A glutamate on an exposed helix sat in the middle of the site, with an asparagine about a turn away and a second helix alongside. The target was a thioredoxin family protein from a Gemmatimonadota bacterium, and the binder was an antibody Fv.

Target sequence: MADIELVFFCGCPHVDSARAHLREALNAAGRQDGWTEIDLDAPGVPDRVRDCPSPTVLVDGRDVEGPASGVVGRSCRMGGAPSVHTILRALEPVR

Starting design: VH: QVQLVQSGGGLVQPGGSLRVSCAASGFTSSRNFTDWVRQAPGKGFEWVGRSFVKTSSGTTEYAASVRGRFTISRHTSEDLLYLELNTVKTEDTAVYFCARHNYYFDESIDDYALDVIWGQGTMVTVSS VL: DIQMTQSPSSVSASVGDRVIITCRASQGISKDLAWYQQKPGRAPRLLIYDASNLASGVPSRFSGRGSGTEFTLTINSLQPEDFATYYCQQHNLPPWTFGGGTKVEIK

Backbone model:
């Protein structure tokens, strides 16, 4: 099963919508497992996610929206949380 | 092929209870979730609640206006979803719709797409 | 709760007209907006999801645009079957709120 992570800042207005989109995408993929949440403001943040904007959804360590190119820090993604179908595509790739 | 057929509803007194049913056919059931949405006569829509197809393991959500009074449940042997309205108020008078959200792979666009299938609606009237 | 405001509340139009309906959210909702069509006595029909994605079987004369707080549904070259009431719904955060509707009437 794919490893799913939500990387975020607590002040980002899109984090709750990311959780809502993740819930819908996991249901559409027939998944009952959850995801791991990584708070960029918490101690012990892994180096591999330190530069992710908020919110970022990772599937097997890869950003579902493709490589990040945004500003690091308290900035949020311009487009908000990934769409349900974008997450679903990463969970169930097309042959 | 895919459809939702609703039944139940009718007239009920304030403080009473009734059940509205939503029967699904032609769906692959594990990848769907269902909303209940109501429309008061001559008005717009109000979302009522959401249930994922596997309610025994899924999350059920309710609008604040109905939380604690309405219950979404499922008959395990059939693709049949229930909305139980308890302690009803006159402001609960509406047509109640079930709406099932279905993500599917669409070969014509080579991507996942969304379809939302609605039942025909069931009138609930709360009147003394 | 995210409040959705539609304008206009009604529009009179002729077959062949271009009709534009606007939906405004009380806070940013990214592209999390759907458009529905409802005819009297009928259930709604999904037209557009994620602001601009046409649902299956929806004619290409329907298009959606927008992100953030401002969204539009455009009907290009109105047809007789398009006289209906149109609703937006946000799918960003619960409760999943709807706009008040826009009735498209024959002129």
């Amino acid at each position: 099963m794919a490893d799913i992570e939500l990387v975020f800042f607590c002040g980002c207005p899109h984090v709750d919508s990311a959780r809502a989109h993740l819930r819908e995408a996991l249901n559409a993929a027939g998944r009952q497992d959850g995801w791991t949440e990584i708070d960029l403001d918490a101690p012990g943040v892994p180096d591999r996610v330190r530069d992710c904007p908020s919110p970022t959804v990772l599937v097997d360590g890869r950003d579902v929206e493709g490589p990040a190119s945004g500003v690091v820090g308290r900035s949020c993604r311009m487009g908000g949380a990934p769409s349900v179908h974008t997450i679903l595509r990463a969970l169930e790739p097309v042959r | 092929q895919v459809q939702l057929v609703q039944s139940g509803g009718g007239l009920v007194q304030p403080g009473g209870s009734l059940r509205v049913s939503c029967a699904a056919s032609g769906f692959t059931s594990s990848r769907n979730f269902t909303d209940w949405v109501r429309q008061a006569p001559g008005k717009g829509f109000e979302w009522v609640g959401r249930s994922f197809v596997k309610t025994s393991s899924g999350t059920t959500e309710y609008a604040a206006s109905v939380r604690g009074r309405f219950t979404i449940s499922r008959h395990t042997s059939e693709d049949l979803l229930y909305l139980e309205l308890n302690t009803v108020k006159t402001e609960d008078t509406a047509v109640y719709f079930c709406a099932r959200h279905n993500y599917y792979f669409d070969e014509s666009i080579d991507d996942y797409a969304l379809d939302v299938i609605w039942g025909q609606g069931t009138m609930v009237t709360v009147s003394s | 709760d995210i409040q959705m405001t539609q304008s206009p509340s009604s529009v009179s139009a002729s077959v062949g007209d271009r009709v534009i309906i606007t939906c405004r959210a009380s806070q940013g909702i990214s592209k999390d907006l759907a458009w529905y069509q409802q005819k009297p006595g009928r259930a709604p029909r999904l037209l557009i999801y994620d602001a601009s994605n046409l649902a299956s079987g929806v004619p290409s004369r329907f298009s959606g645009r927008g992100s953030g707080t401002e969204f539009t549904l455009t009907i290009n070259s109105l047809q007789p079957e398009d006289f209906a009431t149109y609703y937006c719904q946000q799918h960003n955060l619960p409760p999943w709120t709807f706009g008040g509707g826009t009735k498209v009437e024959i002129k």

All structures and binding changes here were computed predictions, not laboratory measurements. Numbering is sequential along each chain. Antibody residues are marked VH or VL, and unmarked residues belong to the target.

In the starting model, that glutamate, E24, formed a salt bridge with VH R50. The first two VH loops lay against R23, N27 and A28, CDR-H3 reached L88 and R89 on the second helix, and VL covered the region around S17 and H21. Each mutant was made from the best design so far, called the parent sequence, and compared with it.

The first mutant combined VH S30R, VH F105Y and VL N92R. The serine had grazed N27, the phenylalanine had rested on V94, and the asparagine had brushed S17 and A20. Predicted affinity fell sharply. The VH contacts were unchanged, while VL R92 lay against H14 and S17 and hydrogen-bonded to H14. These added contacts did not explain the fall.

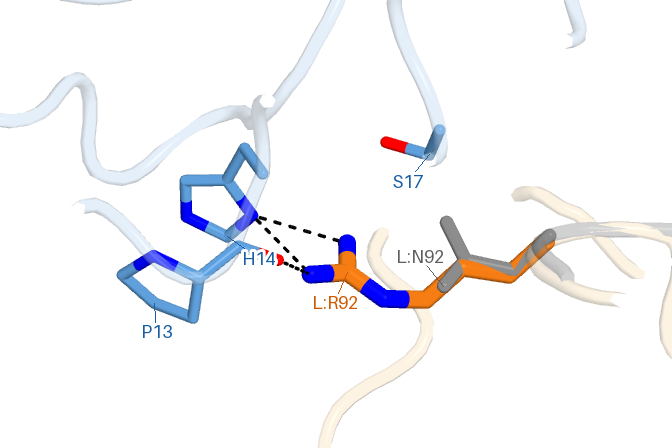
VL N92R near target P13, H14 and S17, with the old side chain gray, the new one orange and target residues blue. In every panel, a dashed line is a polar contact in that particular model; some don't hold up in repeat predictions, and the text doesn't count them.

VH R31Y and VH F33N both altered CDR-H1, where the arginine had touched A28 and paired with E92, and the phenylalanine had covered E24. The calculation favored this mutant, which became the parent sequence. VH Y31 settled on G30, VH N33 only skimmed E24 and N27, and VH Y103 gained packing and a hydrogen bond with E24. Two backbone hydrogen bonds disappeared, while VH Y112 gained a bond to R95. Removing the phenyl ring may have opened the glutamate to a polar partner.

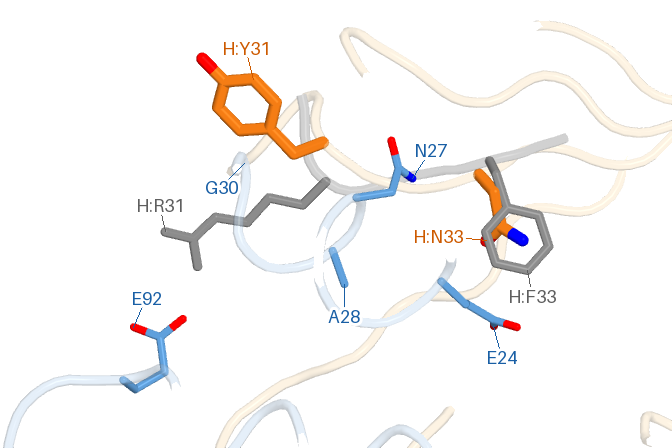
VH R31Y and VH F33N with target E24, N27, A28, G30 and E92.

Next came the reversion VH Y31R, with VH T55I and VL L93A. The tyrosine had lain on G30, the threonine had brushed N27 and R31, and the leucine had covered D16 and S17. Predicted affinity fell. VH R31 kept the G30 contact and made a backbone hydrogen bond to N27, but neither of the other new residues held a steady contact. Alanine was probably too short to replace the leucine.

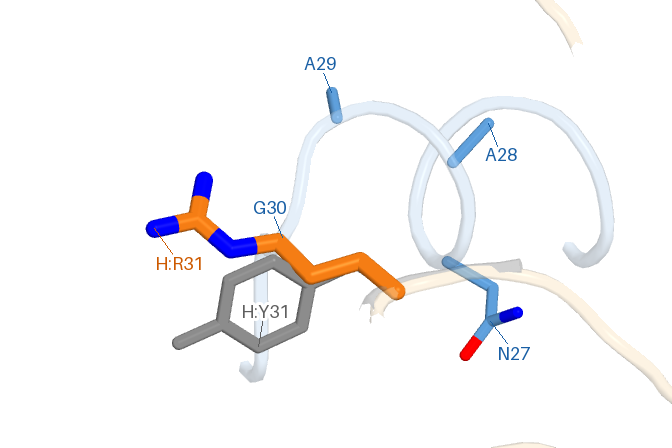
VH Y31R beside target N27, A28, A29 and G30.

VH F52M replaced a CDR-H2 ring lying across R23 and N27, and VH D110M changed a CDR-H3 residue with no lasting contact. The pair was expected to hurt binding. VH M52 reached the same two residues, VH M110 found no partner, and VH D111 stopped packing against R89. A flexible methionine may have covered the helix less well than a flat ring.

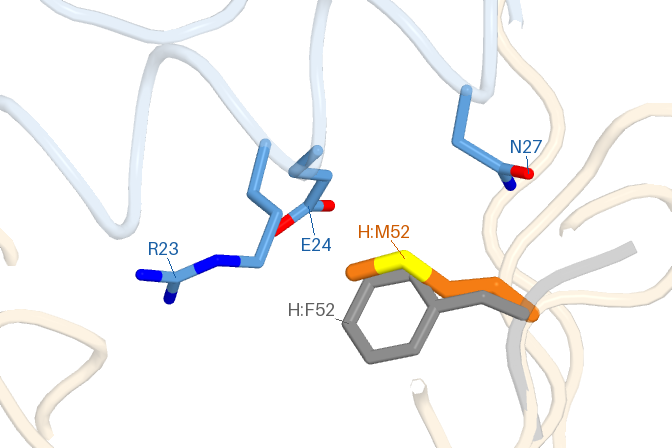
VH F52M against target R23, E24 and N27.

VH Y31M was paired with VH Y103V. The first tyrosine had touched G30, while the second had hydrogen-bonded to E24 and nestled among A28, V84 and L88. The calculation strongly disfavored the mutant and could not place it reliably, so its contacts were unknown. Valine plausibly lacked the reach to bridge the two helices, although neither mutation was tested alone.

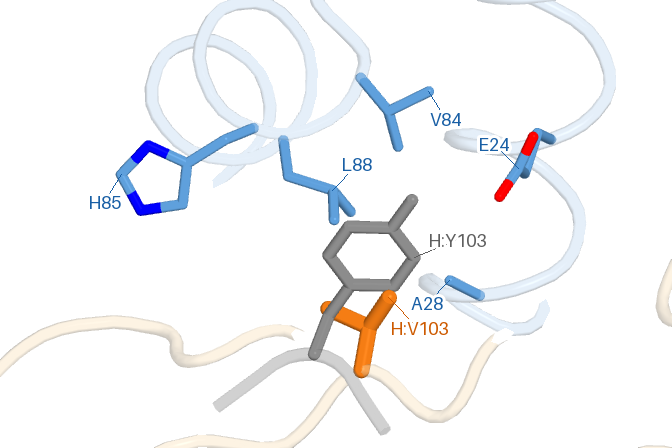
VH Y103V among target E24, A28, V84, H85 and L88.

VH Y31H, VH F52D and VH D111N changed, respectively, the ring on G30, the ring over R23 and N27, and the salt-bridge partner of R89. Predicted affinity dropped. VH H31 still met G30, VH D52 exchanged packing for a hydrogen bond to N27, and VH N111 touched R89 without pairing charges. Losing both an aromatic surface and a salt bridge probably outweighed the new bond.

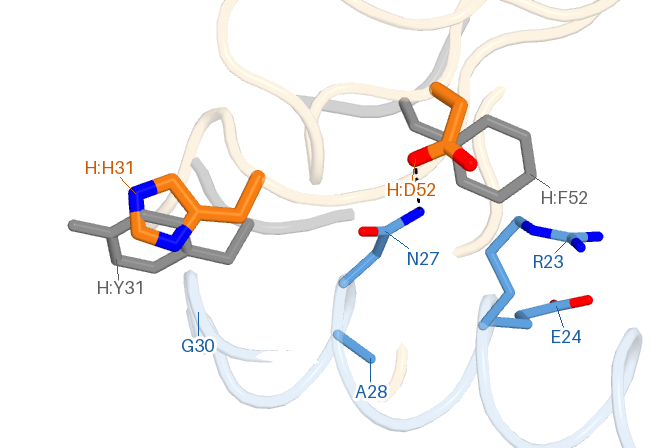
VH F52D and VH Y31H with target R23, E24, N27, A28 and G30.

Another mutant carried VH H101G, VH D111E and VL L93G. The histidine had hydrogen-bonded to E24, the aspartate had paired with R89, and the leucine had rested on D16 and S17. Modelled affinity fell steeply, and no dependable binding arrangement emerged. The two glycines removed contacting side chains and may also have loosened CDR-H3 and CDR-L3. The effect of the longer acid could not be separated from theirs.

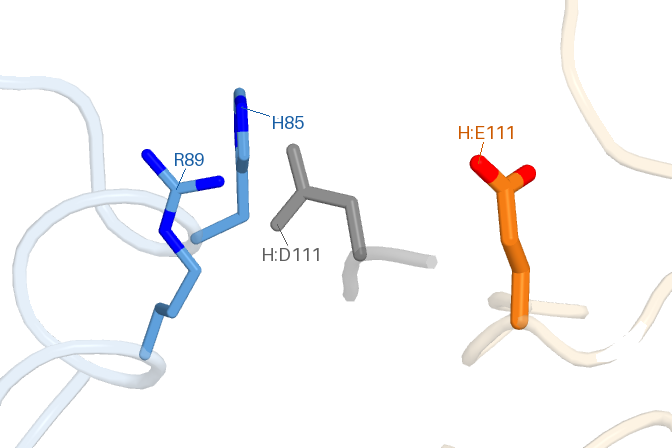
VH D111E, laid onto the parent's pose, near target H85 and R89.

VH N32Y and VL N92L replaced asparagines in light contact with N27 and with S17 and A20, respectively. With them, VH Y112R replaced a ring that had spanned H85, L88, R89 and E92 and bonded to R95. The set was expected to hurt greatly, and the antibody's position became uncertain. One possible cause was repulsion between the new arginine and R89.

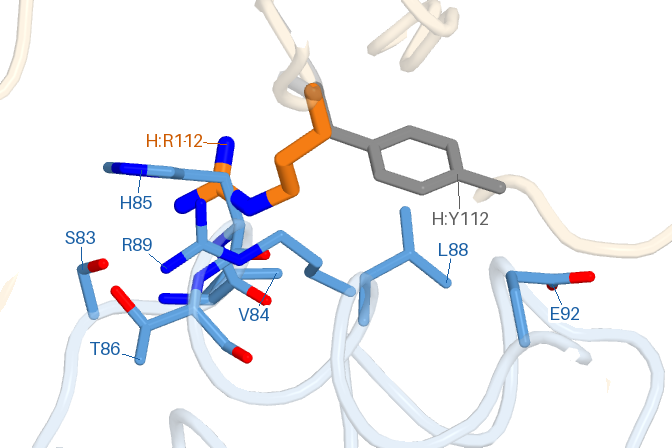
VH Y112R, overlaid on the parent's pose, with target H85, L88, R89 and E92.

VH F52Y added a hydroxyl to the ring over R23 and N27, while VH Y112F removed one from the residue bonded to R95. Predicted affinity was essentially unchanged, and the parent sequence was kept. VH Y52 packed as before, and VH F112 held L88, R89 and E92 without reaching H85 or R95. This suggested that the R95 hydrogen bond was dispensable.

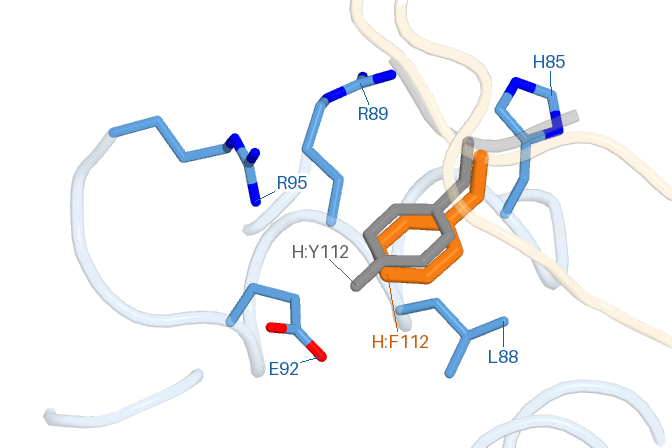
VH Y112F with target H85, L88, R89, E92 and R95.

Three rings changed in VH Y31I, VH F52W and VH Y103F: the one on G30, the one over R23 and N27, and the one bonded to E24. The calculation heavily disfavored the combination. VH I31 stayed on G30 and VH W52 added contact with E24, but VH F103 left E24 for H85, L88, R89 and E92, and VH Y112 lost L88. Without its hydroxyl, the ring at VH 103 may have lost its tether, though the bulky tryptophan could also have displaced it.

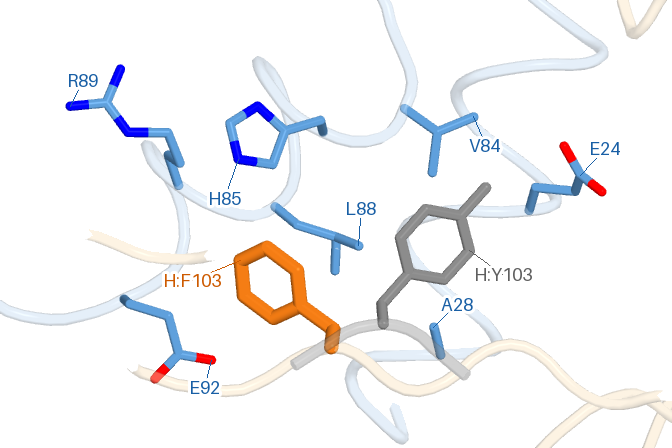
VH Y103F with target E24, A28, V84, H85, L88, R89 and E92.

VH F52Y, over R23 and N27, was tried again with VL Y49A, at a framework position that had only grazed H85. Predicted affinity declined. VH Y52 kept its packing, VL A49 made no stable contact, and VH Y112 switched its hydrogen bond from R95 to E92. Since VH F52Y had been tolerated earlier, the likelier cause was loss of the framework tyrosine, which may have supported CDR-H3.

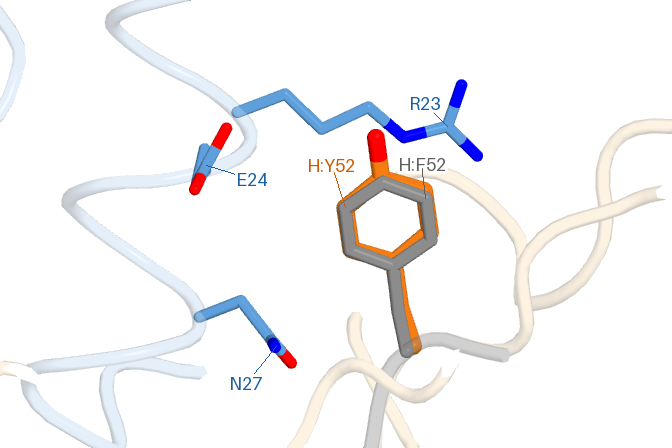
VH F52Y over target R23, E24 and N27.

VH N33T, VH F52Y and VH Y112I followed. The asparagine had skimmed E24 and N27, the phenylalanine had covered R23 and N27, and the tyrosine had lain along the second helix. Predicted affinity rose, and all three mutations entered the parent sequence. VH T33 packed against E24 and hydrogen-bonded to N27, VH Y52 retained its contacts, and VH I112 covered L88, R89 and E92. Threonine, with both a methyl and a hydroxyl, seemed well matched to its two neighbors, although its contribution was not isolated.

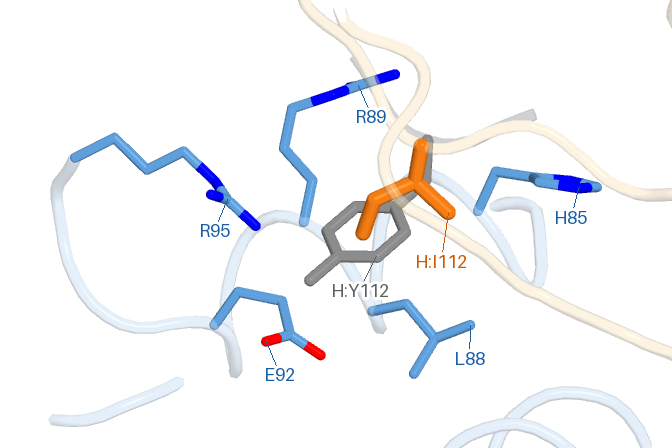
VH Y112I beside target H85, L88, R89, E92 and R95.

The next mutant joined VH V53N, VL K31S and VL H91T. The valine had bonded to N27 through backbone alone, the lysine had lacked a steady partner, and the histidine had brushed H21. These mutations were expected to help and were carried forward. VH N53 kept the backbone bond and added packing and another hydrogen bond with N27. VL T91 made a backbone bond to H21, while VL S31 stayed free. Elsewhere, VH N32 bonded to N27, and H85 traded VL D50 for VH D111 and VH I112. The richer hydrogen-bond network was the likely benefit.

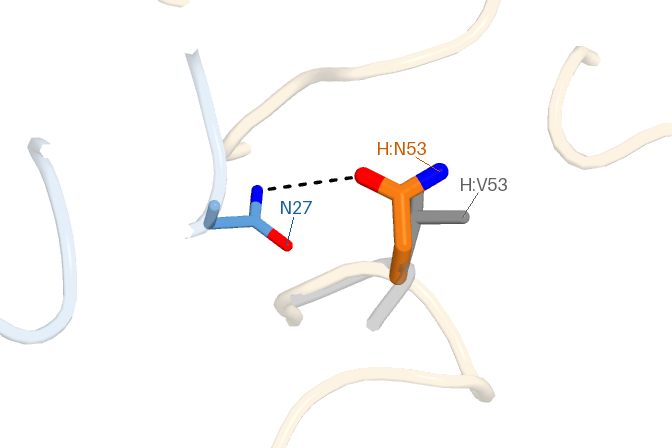
VH V53N next to target N27.

VH Y31I, VH N53D and VL L93V altered the ring now on A28 and G30, the amide holding N27, and the leucine over D16 and S17. The calculation disfavored them. VL V93 preserved its contacts, but VH I31 merely grazed A28, and VH D53 left N27 for Q32. An aspartate side chain cannot normally donate a hydrogen bond as asparagine can, which may explain that departure.

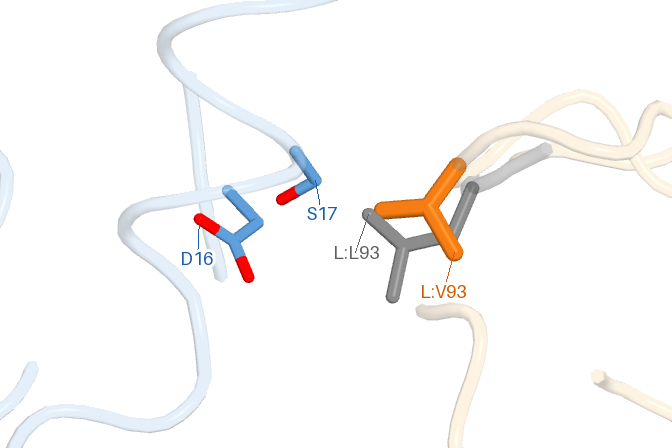
VL L93V against target D16 and S17.

VH T33Y and VH Y52D changed two residues that had both touched E24 and N27, the latter also R23, while VL N92Q lengthened one that had skimmed S17, A20 and H21. Predicted affinity fell a long way. VH Y33 spread over R23, E24 and N27, VH D52 scarcely reached N27, and VL Q92 met S17. VH N53 lost its entire hold on N27, perhaps because the large ring at VH 33 crowded CDR-H2 away.

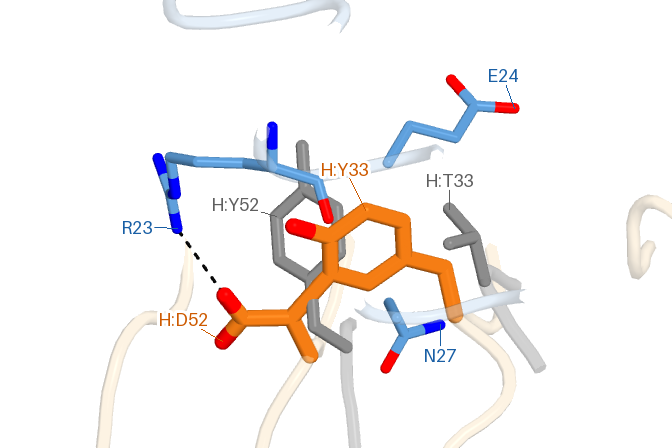
VH T33Y and VH Y52D with target R23, E24 and N27.

Two threonines were replaced in VH T33S and VL T91D, the first having contacted E24 and N27 and the second H21. This pair was expected to hurt. VH S33 hydrogen-bonded to E24 instead of N27, VH H101 lost E24, and VL D91 kept only a faint contact with H21. The methyl of VH T33 may have been orienting its hydroxyl, though the lost H21 bond could also have mattered.

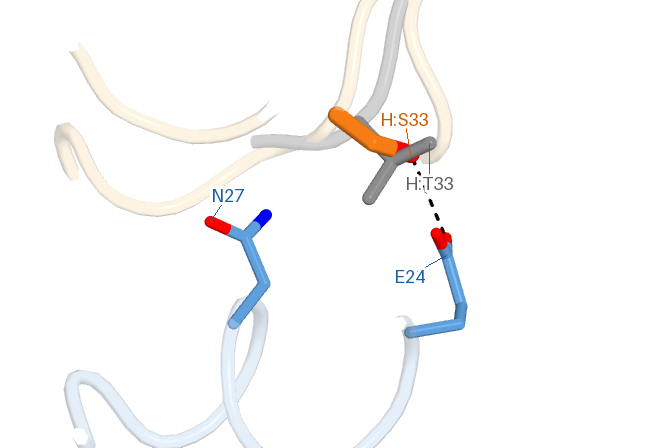
VH T33S near target E24 and N27.

VH T33F and VH N53V restored starting residues at two positions that had hydrogen-bonded to N27, and VH S57D changed a serine that had brushed R23. The mutant was strongly disfavored by the calculation. VH F33 touched only E24, VH V53 hardly met N27, and VH D57 found no steady partner. VH H101 also lost E24, and VH N32 lost N27. Nonpolar side chains apparently could not sustain this polar network.

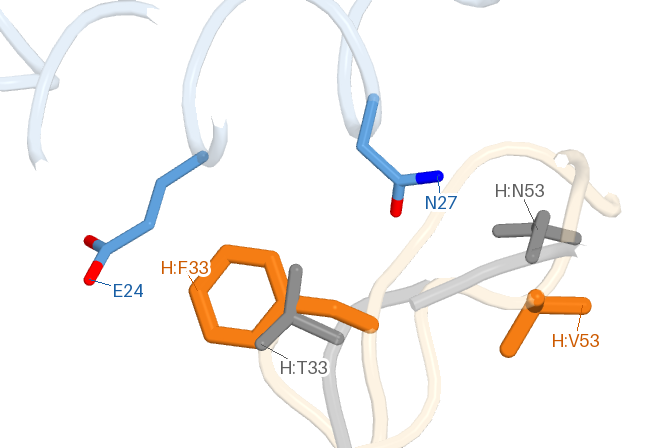
VH T33F and VH N53V with target E24 and N27.

VH Y31D and VH S56T replaced the ring on A28 and G30 and a CDR-H2 serine hydrogen-bonded to N27. Predicted affinity went down. VH D31 only skimmed N27 and A28, VH T56 lost contact, and VH N32 gave up its N27 bond, although VL N92 gained bonds to S17. Aspartate probably suited the alanine and glycine surface poorly, and threonine's extra methyl may have hindered its approach to N27.

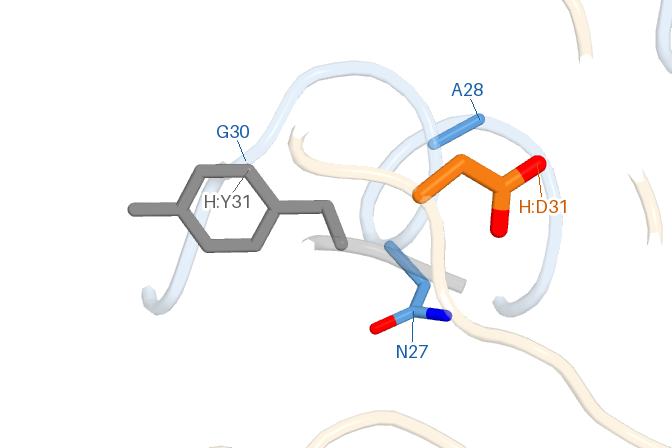
VH Y31D beside target N27, A28 and G30.

The best design overall carried VH R31Y, VH F33T, VH F52Y, VH V53N, VH Y112I, VL K31S and VL H91T. Its predicted affinity was far above that of the starting design, and its interface was modelled with confidence.

Final design: VH: QVQLVQSGGGLVQPGGSLRVSCAASGFTSSYNTTDWVRQAPGKGFEWVGRSYNKTSSGTTEYAASVRGRFTISRHTSEDLLYLELNTVKTEDTAVYFCARHNYYFDESIDDIALDVIWGQGTMVTVSS VL: DIQMTQSPSSVSASVGDRVIITCRASQGISSDLAWYQQKPGRAPRLLIYDASNLASGVPSRFSGRGSGTEFTLTINSLQPEDFATYYCQQTNLPPWTFGGGTKVEIK

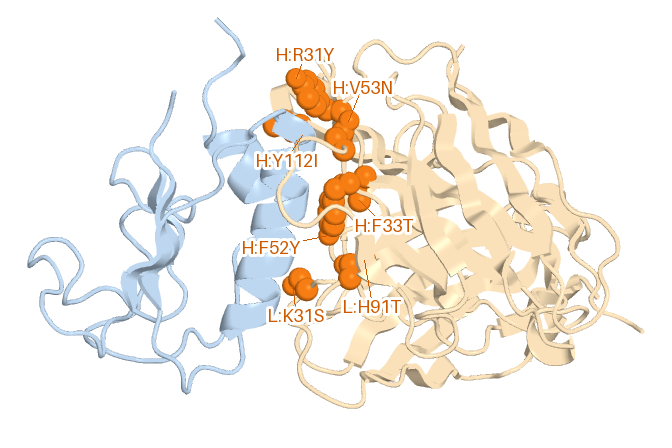
The whole final complex, with the target pale blue, the binder pale orange and side chains that differ from the start as orange spheres.

Because mutations always came in groups, the preferences at single positions remained inferences. Above all, the predictions favored a polar network around E24 and N27. The glutamate took a positive charge from VH R50 and hydrogen bonds from VH H101 and VH Y103, whose ring also reached V84 and L88. The asparagine was best served by the small polar side chains of VH T33, VH N53 and VH S56, along with a backbone bond involving VH N32.

Around that center, the predictions favored tyrosine at VH 31 over A28 and G30, and phenylalanine or tyrosine at VH 52 over R23. On the second helix they favored aspartate at VH 111 facing R89 and a hydrophobic residue, not necessarily aromatic, at VH 112. VL contributed hydrogen bonds to H21 from VL D32 and VL T91, and packing on D16 and S17 from VL L93.

The disfavored mutants pointed to avoiding large rings at VH 33, aspartate at VH 31, VH 52 or VH 53, arginine at VH 112, replacement of VH Y103, and trimming VH H101, VL Y49 or VL L93 to the smallest side chains.